Student: Which surface of the target, P2-like prophage tail protein X from Hyphomicrobiales, does this minibinder cover?

Tutor: A helical patch and its neighboring loops, with aromatic and other nonpolar side chains among polar and charged ones. Every structure and outcome here is computed, and none comes from measurement.

Student: The target sequence is: MTSIVETVTVEGEYLTVSLIVWRRFRRPMPGLVEAIHDINPGLAGLGAWLPVGTTFDMPIPTPREPVILDPVRLW

The starting binder is: SDYDEVDEDEVEEAIKAAKKEAKKLKKKVKKKGKKKLVKAVEELLDALDDFEDWHKEQVKKAKKKGKKKKFSRSVVDFARQMLSEHKEGIKAQ

The two are predicted to dock like this:
């Protein structure tokens, strides 16, 4: 799945990565929490409740124009 | 495979189990007099209530089509993850 990356800033106390994901999408996004940690090394070291002001990158699943970005479709 | 899919009842049970554990956690932190931690667990419970509503809507949509909804096991894992992260946050206090 091709993704766009969105930068997120933690603006409230007692927010976890999964709660931020829930609030953004209003549905379960199980692979996304792991993907966030994969592209933000050190994020887990800040604690489960992220400090206010923490920034991290969130890969946003998007079903856009896969022909350009998907080599399998280029044959 | 069957390992990667769960039925509607399994998702329902996982969300309810997470809510039950979150309510126990709320009581535990309330006994310690930690108001901000109580509010943090209430935010988890609100999100789990929303998750439960999302699940009911998925089941309702499938039922209108004469079908039962199949879910990825990772939906169950997400409910457990929400709870686990809050538990870890509280342990760090």
């Amino acid at each position: 799945m091709t993704s766009i990356v969105e930068t997120v800033t933690v603006e409230g106390e007692y927010l976890t990565v999964s709660l931020i994901v829930w609030r953004r999408f209003r549905r379960p996004m199980p692979g996304l929490v792991e993907a966030i940690h994969d592209i933000n090394p050190g994020l887990a070291g800040l604690g489960a409740w992220l400090p206010v002001g923490t920034t991290f990158d969130m890969p946003i699943p998007t079903p856009r124009e896969p022909v350009i970005l998907d080599p399998v479709r280029l044959w | 495979s069957d390992y990667d899919e769960v039925d509607e009842d399994e998702v329902e049970e996982a969300i309810k189990a997470a809510k039950k554990e979150a309510k126990k956690l709320k009581k535990k932190v309330k006994k310690k007099g930690k108001k901000k931690l109580v509010k943090a667990v209430e935010e988890l419970l609100d999100a789990l209530d929303d998750f439960e509503d999302w699940h009911k809507e998925q089941v309702k949509k499938a039922k209108k089509k004469g079908k039962k909804k199949k879910f990825s096991r990772s939906v169950v894992d997400f409910a457990r993850q929400m709870l686990s992260e809050h538990k870890e946050g509280i342990k760090a206090q």

The first step combines E43D and D50E. The binder's E43 forms a salt bridge with the target's R23, and its D50 rests against the target's W22. Does this raise, lower or preserve binding?

Tutor: It is predicted to raise it, making this the running best. D43 keeps its bridge, while E50 adds a hydrogen bond to W22 and a salt bridge to the target's R26. Glutamate's extra reach probably helps, though the two mutations aren't separated.

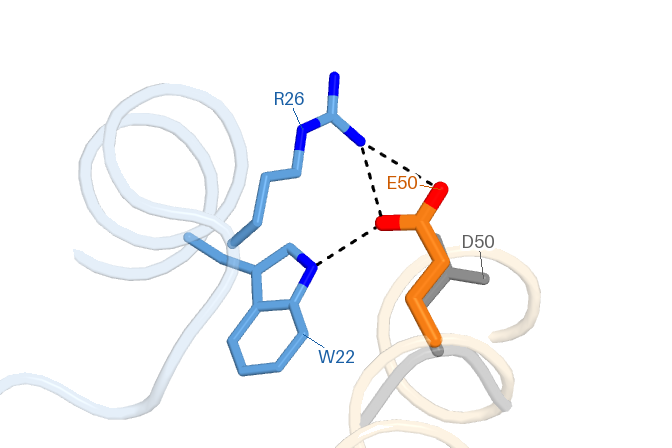
D50E beside W22 and R26, with the old side chain gray, the new one orange and target residues blue. These views use one predicted model apiece and draw its polar contacts as dashes; some don't hold up in repeat predictions, and the text doesn't count them.

Student: Would Q81A, I90V and K91A hurt? Q81 touches the target's V33, I90 touches its W49, and K91 has no stable partner.

Tutor: No, likely no real effect, so the running best stands. A81 only grazes the target's S18, V90 still meets W49, and the binder's E88 picks up the target's A48. These trims seem tolerable together.

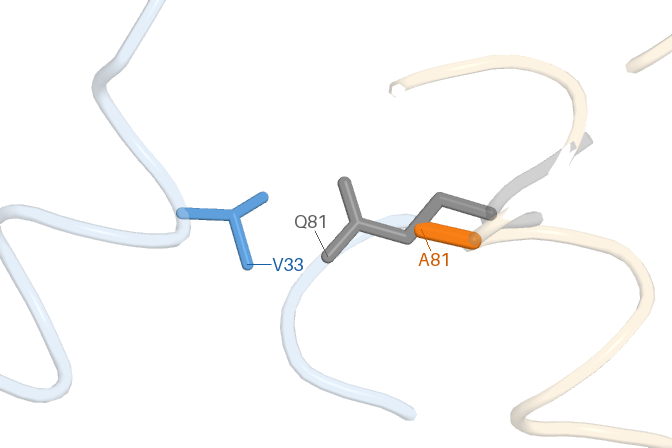
Q81A beside the target's V33.

Student: Is a variant with E50D, F78R and E85F tighter or looser? E50 holds the target's W22 and R26, F78 lies against S18, V21, W22 and P28, and E85 hydrogen-bonds to T16 and S18.

Tutor: Far looser, in the prediction. R78 turns to the target's V33 and E34, F85 merely leans on T16, and D50 loses its hydrogen bond. A new salt bridge to E34 apparently can't repay the lost packing and hydrogen bonds.

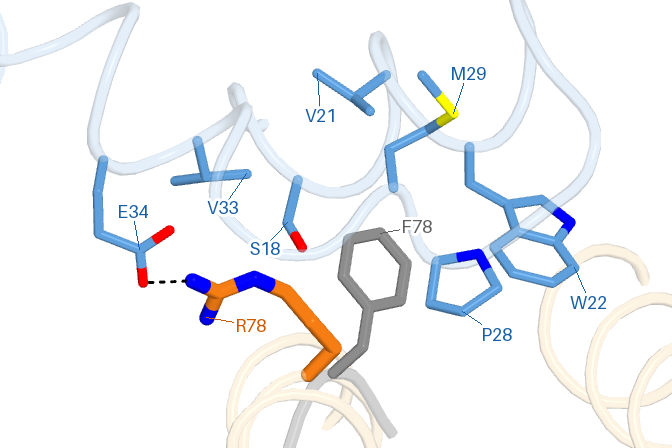
F78R with the target's S18, V21, W22, P28, V33 and E34.

Student: What do F51Y, F78I and E88D do to binding? F51 covers the target's W22 and P28, F78 sits in the patch beside them, and E88 grazes A48.

Tutor: They lower predicted binding sharply. Y51 and D88 have much the same contacts, but I78 retains only P28, and the binder's D43 loses its bridge. I suspect that position 78 needs a broad ring as well as hydrophobicity.

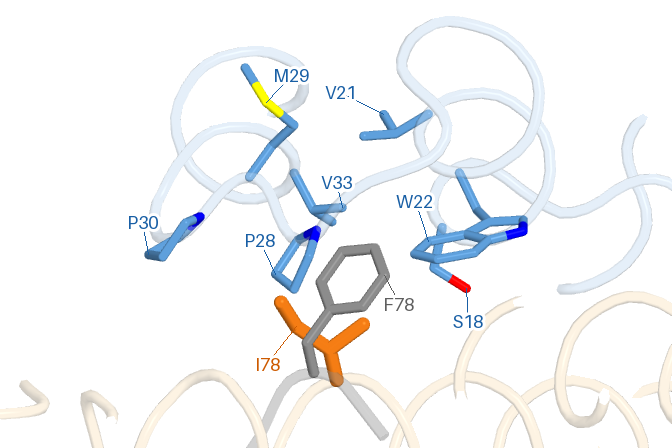
F78I with the target's S18, V21, W22 and P28.

Student: Would K36R, M82E and Q93R hurt? Those positions touch the target's Y14, W22 and W49, respectively.

Tutor: Yes, they're predicted to hurt badly. R36 adds a salt bridge to the target's E13 and R93 stays on W49, but E82 leaves W22 to hydrogen-bond with T16, S18 and the L19 backbone. Burying a charge near the binder's E85 may cost more than those bonds return.

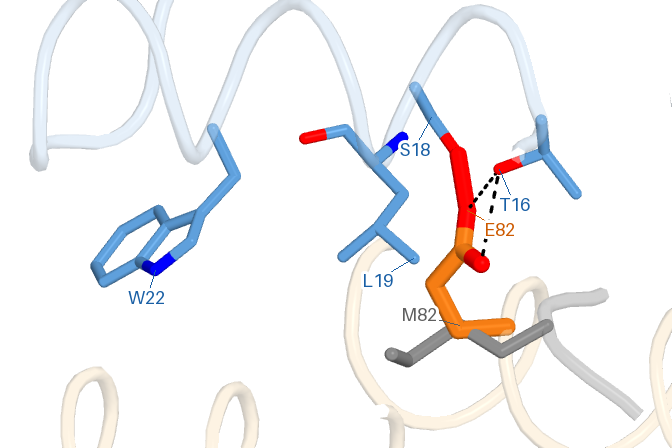
M82E with the target's T16, S18, L19 and W22.

Student: Tighter or looser with E50D and H86P? E50 bonds to the target's W22 and R26, and H86 rests on W49.

Tutor: Looser, by prediction. D50 keeps the salt bridge but loses the hydrogen bond to W22. P86 still touches W49, though proline lacks a backbone NH and may disturb the binder's third helix.

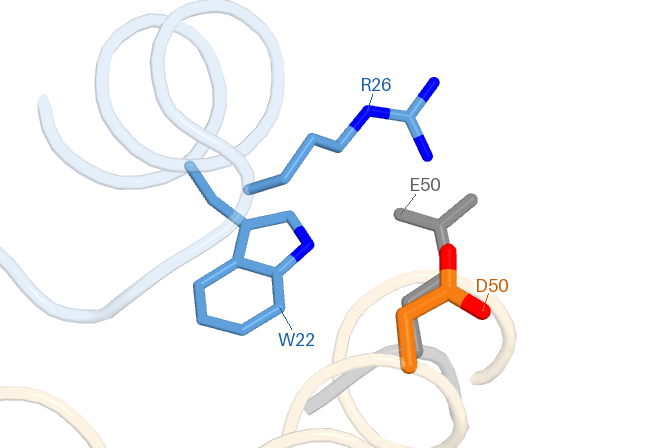
E50D beside the target's W22 and R26.

Student: Do D43Y, S74I and Q93M raise, lower or preserve binding? D43 pairs with the target's R23, S74 touches P30, and Q93 touches W49.

Tutor: They lower it greatly in the model. I74 and M93 keep their partners, while Y43 trades the salt bridge for packing on the target's Y14. Leaving R23 without its acidic partner is a plausible cause.

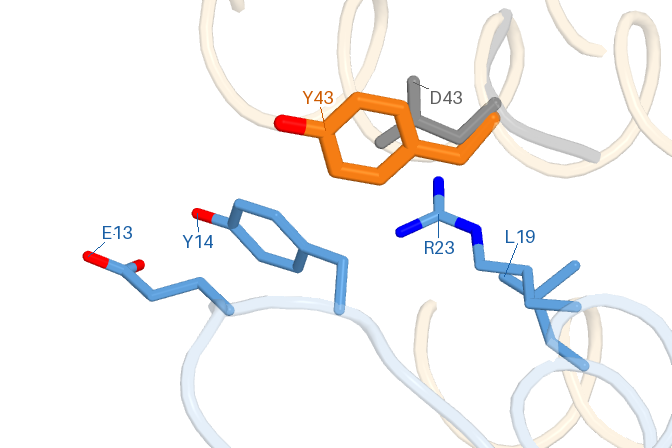
D43Y with the target's E13, Y14, L19 and R23.

Student: Would V75L, H86Q and G89E hurt? V75 meets the target's P28, H86 meets W49, and G89 just brushes A48 and W49.

Tutor: Yes, they're expected to hurt. Yet L75 adds the target's V67, Q86 hydrogen-bonds to W49 and the Y14 backbone, and E89 bonds to the backbone of A48 and W49. The contacts don't explain this loss.

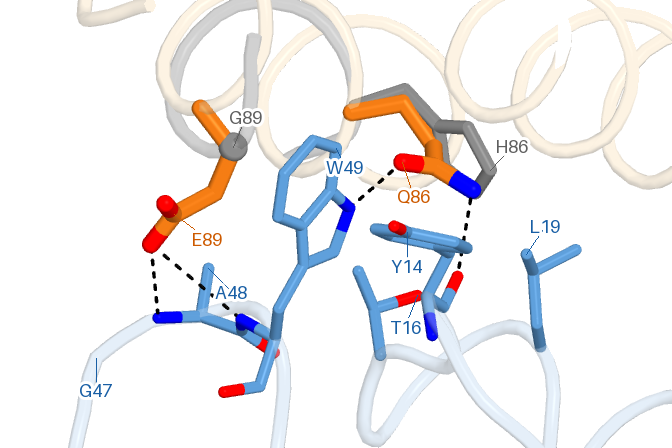
H86Q and G89E near the target's Y14, T16, L19, A48 and W49, with the old binder laid onto the new pose.

Student: How does a variant with Q81S and Q93H compare with the running best? Q81 lies on the target's V33 and Q93 on W49.

Tutor: Its predicted binding is looser. H93 stays on W49, while S81 gives up V33 and scarcely reaches the target's S18. The variant with alanine there also lost V33 but held steady, so that loss alone is a poor explanation.

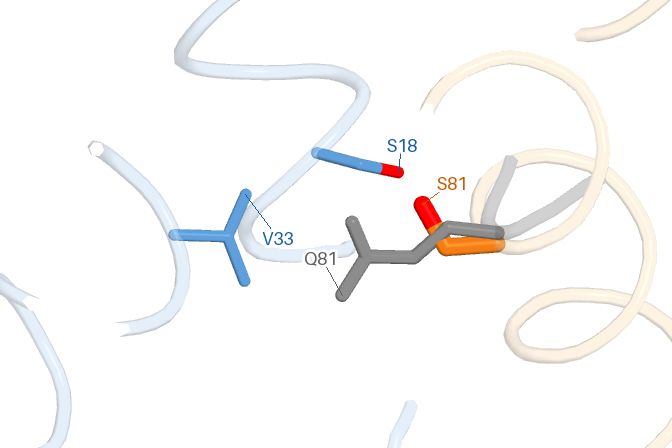
Q81S with the target's S18 and V33.

Student: Which way do A47G and F51L move binding? Both positions touch the target's W22, and F51 also touches P28.

Tutor: Down, according to the prediction. L51 keeps both partners, but G47 hardly reaches W22. The binder's F78 also loses P28, and its M82 loses W22. Smaller side chains may loosen the whole cluster, and glycine tends to weaken helices.

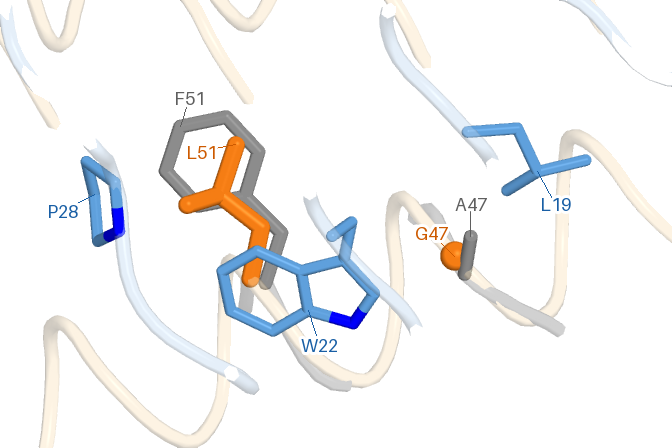
F51L and A47G with the target's L19, W22 and P28.

Student: Would M82L, H86L and G89W hurt? M82 rests on the target's W22, H86 rests on W49, and G89 skims A48 and W49.

Tutor: Yes, the predicted damage is large. L82 leaves W22 for the target's S18. L86 stays on W49 and W89 meets G47 and W49, while the binder's Q93 loses W49. Methionine's reach may be missed, or tryptophan may crowd the loop.

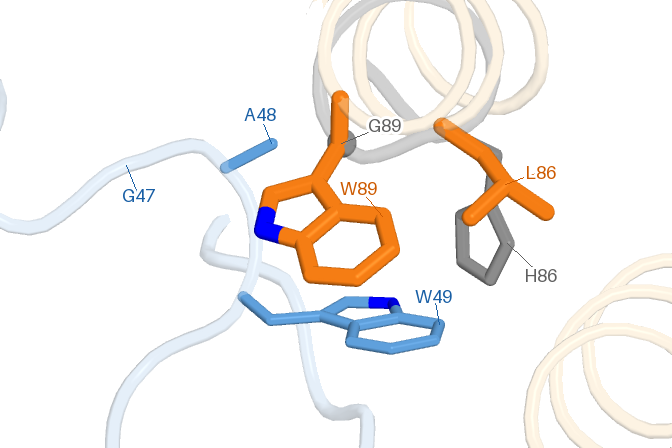
G89W and H86L near the target's G47, A48 and W49, with the old binder laid onto the new pose.

Student: Are A47V and E85R tighter or looser? A47 touches the target's W22, and E85 hydrogen-bonds to T16 and S18.

Tutor: Looser, as modelled. V47 adds the target's L19, but R85 only lies against T16 and A48, and the binder's D43 loses its bridge. Arginine probably can't replace a carboxylate that accepts hydrogen bonds from hydroxyls and backbone.

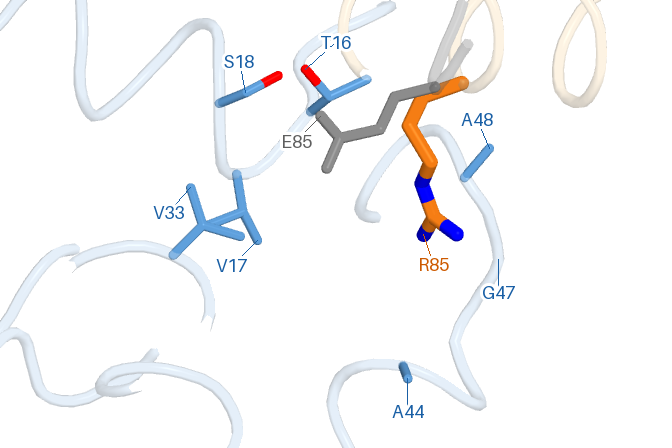
E85R with the target's T16, S18 and A48.

Student: Do E50S and Q81F raise, lower or preserve binding? E50 engages the target's W22 and R26, and Q81 contacts V33.

Tutor: They're predicted to lower it. F81 stays on V33, and S50 still hydrogen-bonds to W22 but has no charge to offer R26. The salt bridge may matter in its own right, though F81 could share the blame.

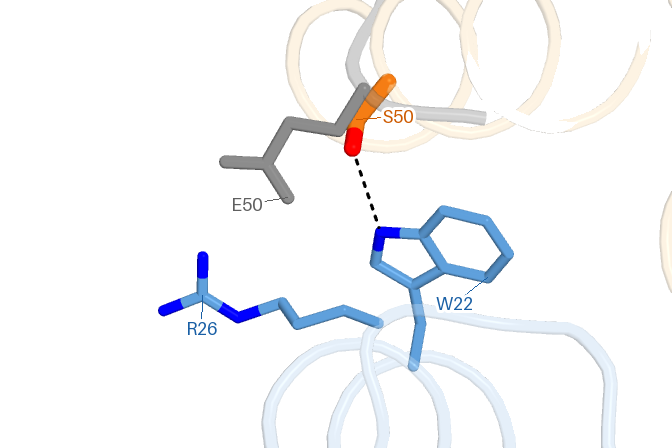
E50S beside the target's W22 and R26.

Student: Would A47P, E50V and I90L hurt? A47 and E50 meet the target's W22, E50 also pairs with R26, and I90 meets W49.

Tutor: Yes, weaker binding is expected. P47 touches W22 and the target's L19, and L90 keeps W49, but V50 can only pack on W22. The binder's D43 loses its bridge too. Lost polar bonds and a proline within the second helix are both plausible causes.

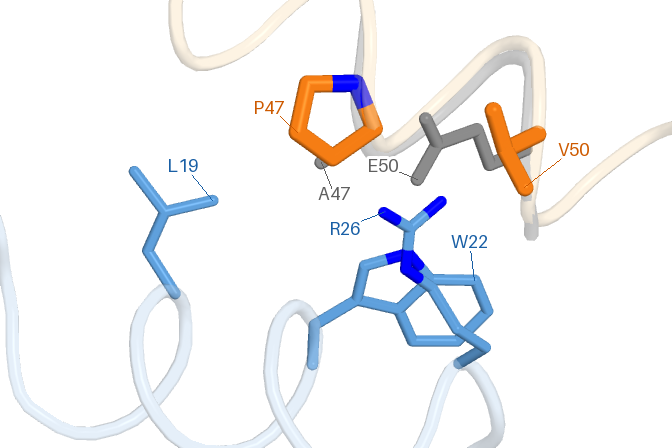
A47P and E50V with the target's L19, W22 and R26.

Student: Tighter or looser with L37Q, V75T and Q81L? L37 touches the target's Y14 and W49, V75 touches P28, and Q81 touches V33.

Tutor: Tighter, in the prediction, and all three carry forward into the running best. Q37 keeps only W49, T75 keeps P28, and L81 spans V33 and the target's S18. Leucine may fill that space better, but no mutation can be credited alone.

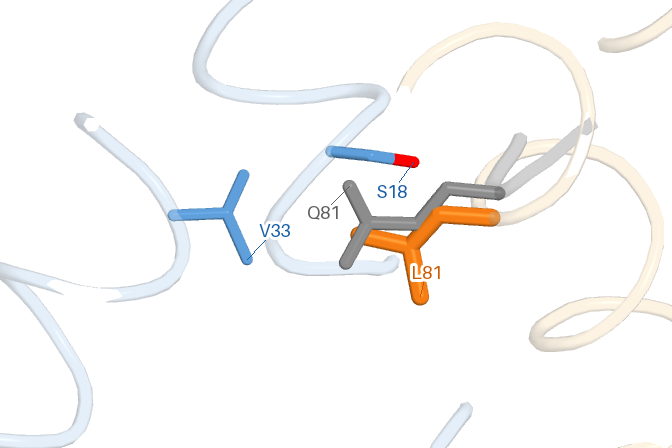
Q81L with the target's S18 and V33.

Student: What do K39R, Q58E and I90V do to binding? K39 and Q58 have no lasting target contact, while I90 rests on the target's W49.

Tutor: They preserve predicted binding, and the running best is unchanged. R39 and E58 still find no steady partner, and V90 keeps W49. Valine again seems sufficient there.

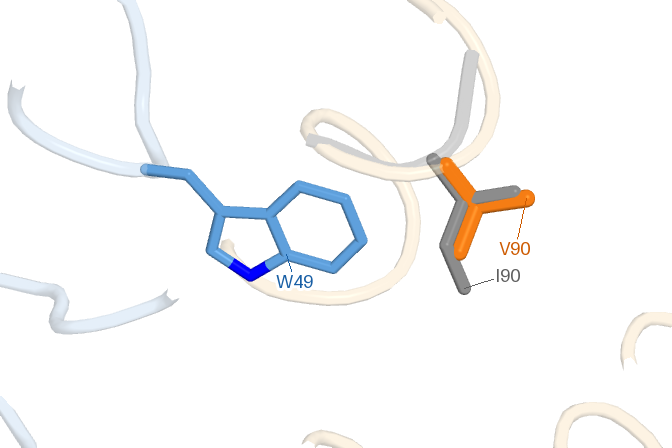
I90V beside the target's W49.

Student: Would K36R, E50D and E85P hurt? K36 lies on the target's Y14, E50 bonds to W22 and R26, and E85 bonds to T16 and S18.

Tutor: Yes, they're predicted to hurt considerably. R36 gains a salt bridge to the target's E13, but D50 and P85 are left with packing alone. Losing both sets of polar bonds, with a proline added to a helix, probably outweighs that gain.

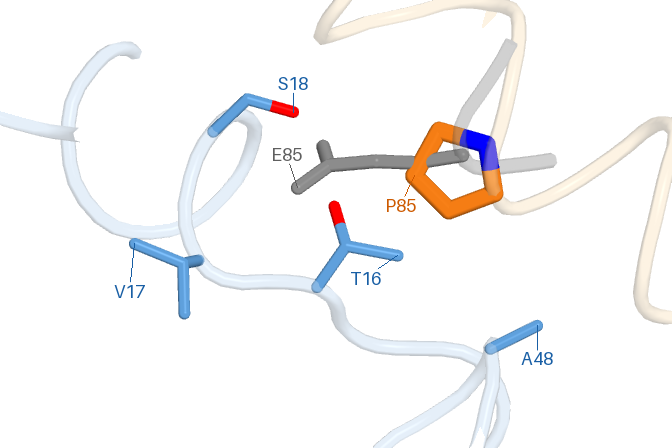
E85P with the target's T16, V17, S18 and A48.

Student: Which design is best overall?

Tutor: The one carrying L37Q, E43D, D50E, V75T and Q81L. It is predicted to bind far better than the start, with a confidently modelled interface: SDYDEVDEDEVEEAIKAAKKEAKKLKKKVKKKGKKKQVKAVEDLLDALDEFEDWHKEQVKKAKKKGKKKKFSRSTVDFARLMLSEHKEGIKAQ

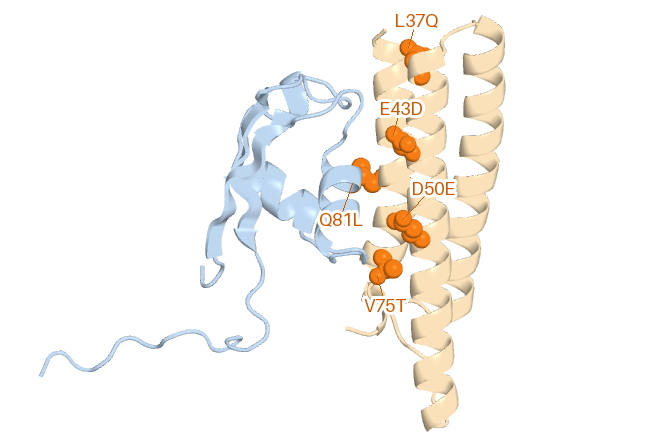
The final complex, with the target pale blue, the binder pale orange and side chains that differ from the start as orange spheres.

Student: So what does this target want from a binder?

Tutor: Because mutations came in groups, each preference is an inference. The predictions favor a nonpolar cluster around the target's W22 and P28, with phenylalanine at binder positions 51 and 78, alanine at 47 and methionine at 82. The binder's W54 and L81 extend that cover toward the target's R27 and V33.

Around the cluster, they favor acids: aspartate at 43 for the target's R23, glutamate at 50 for W22 and R26, and glutamate at 85 for T16 and S18. By the target's W49, they favor retaining the binder's H86 and G89, with isoleucine or valine at 90.

They disfavor removing those acids, shortening E50, putting charge at 78 or 82, shrinking the phenylalanines and placing proline within the helices. Extra contacts elsewhere are no guarantee of better predicted binding.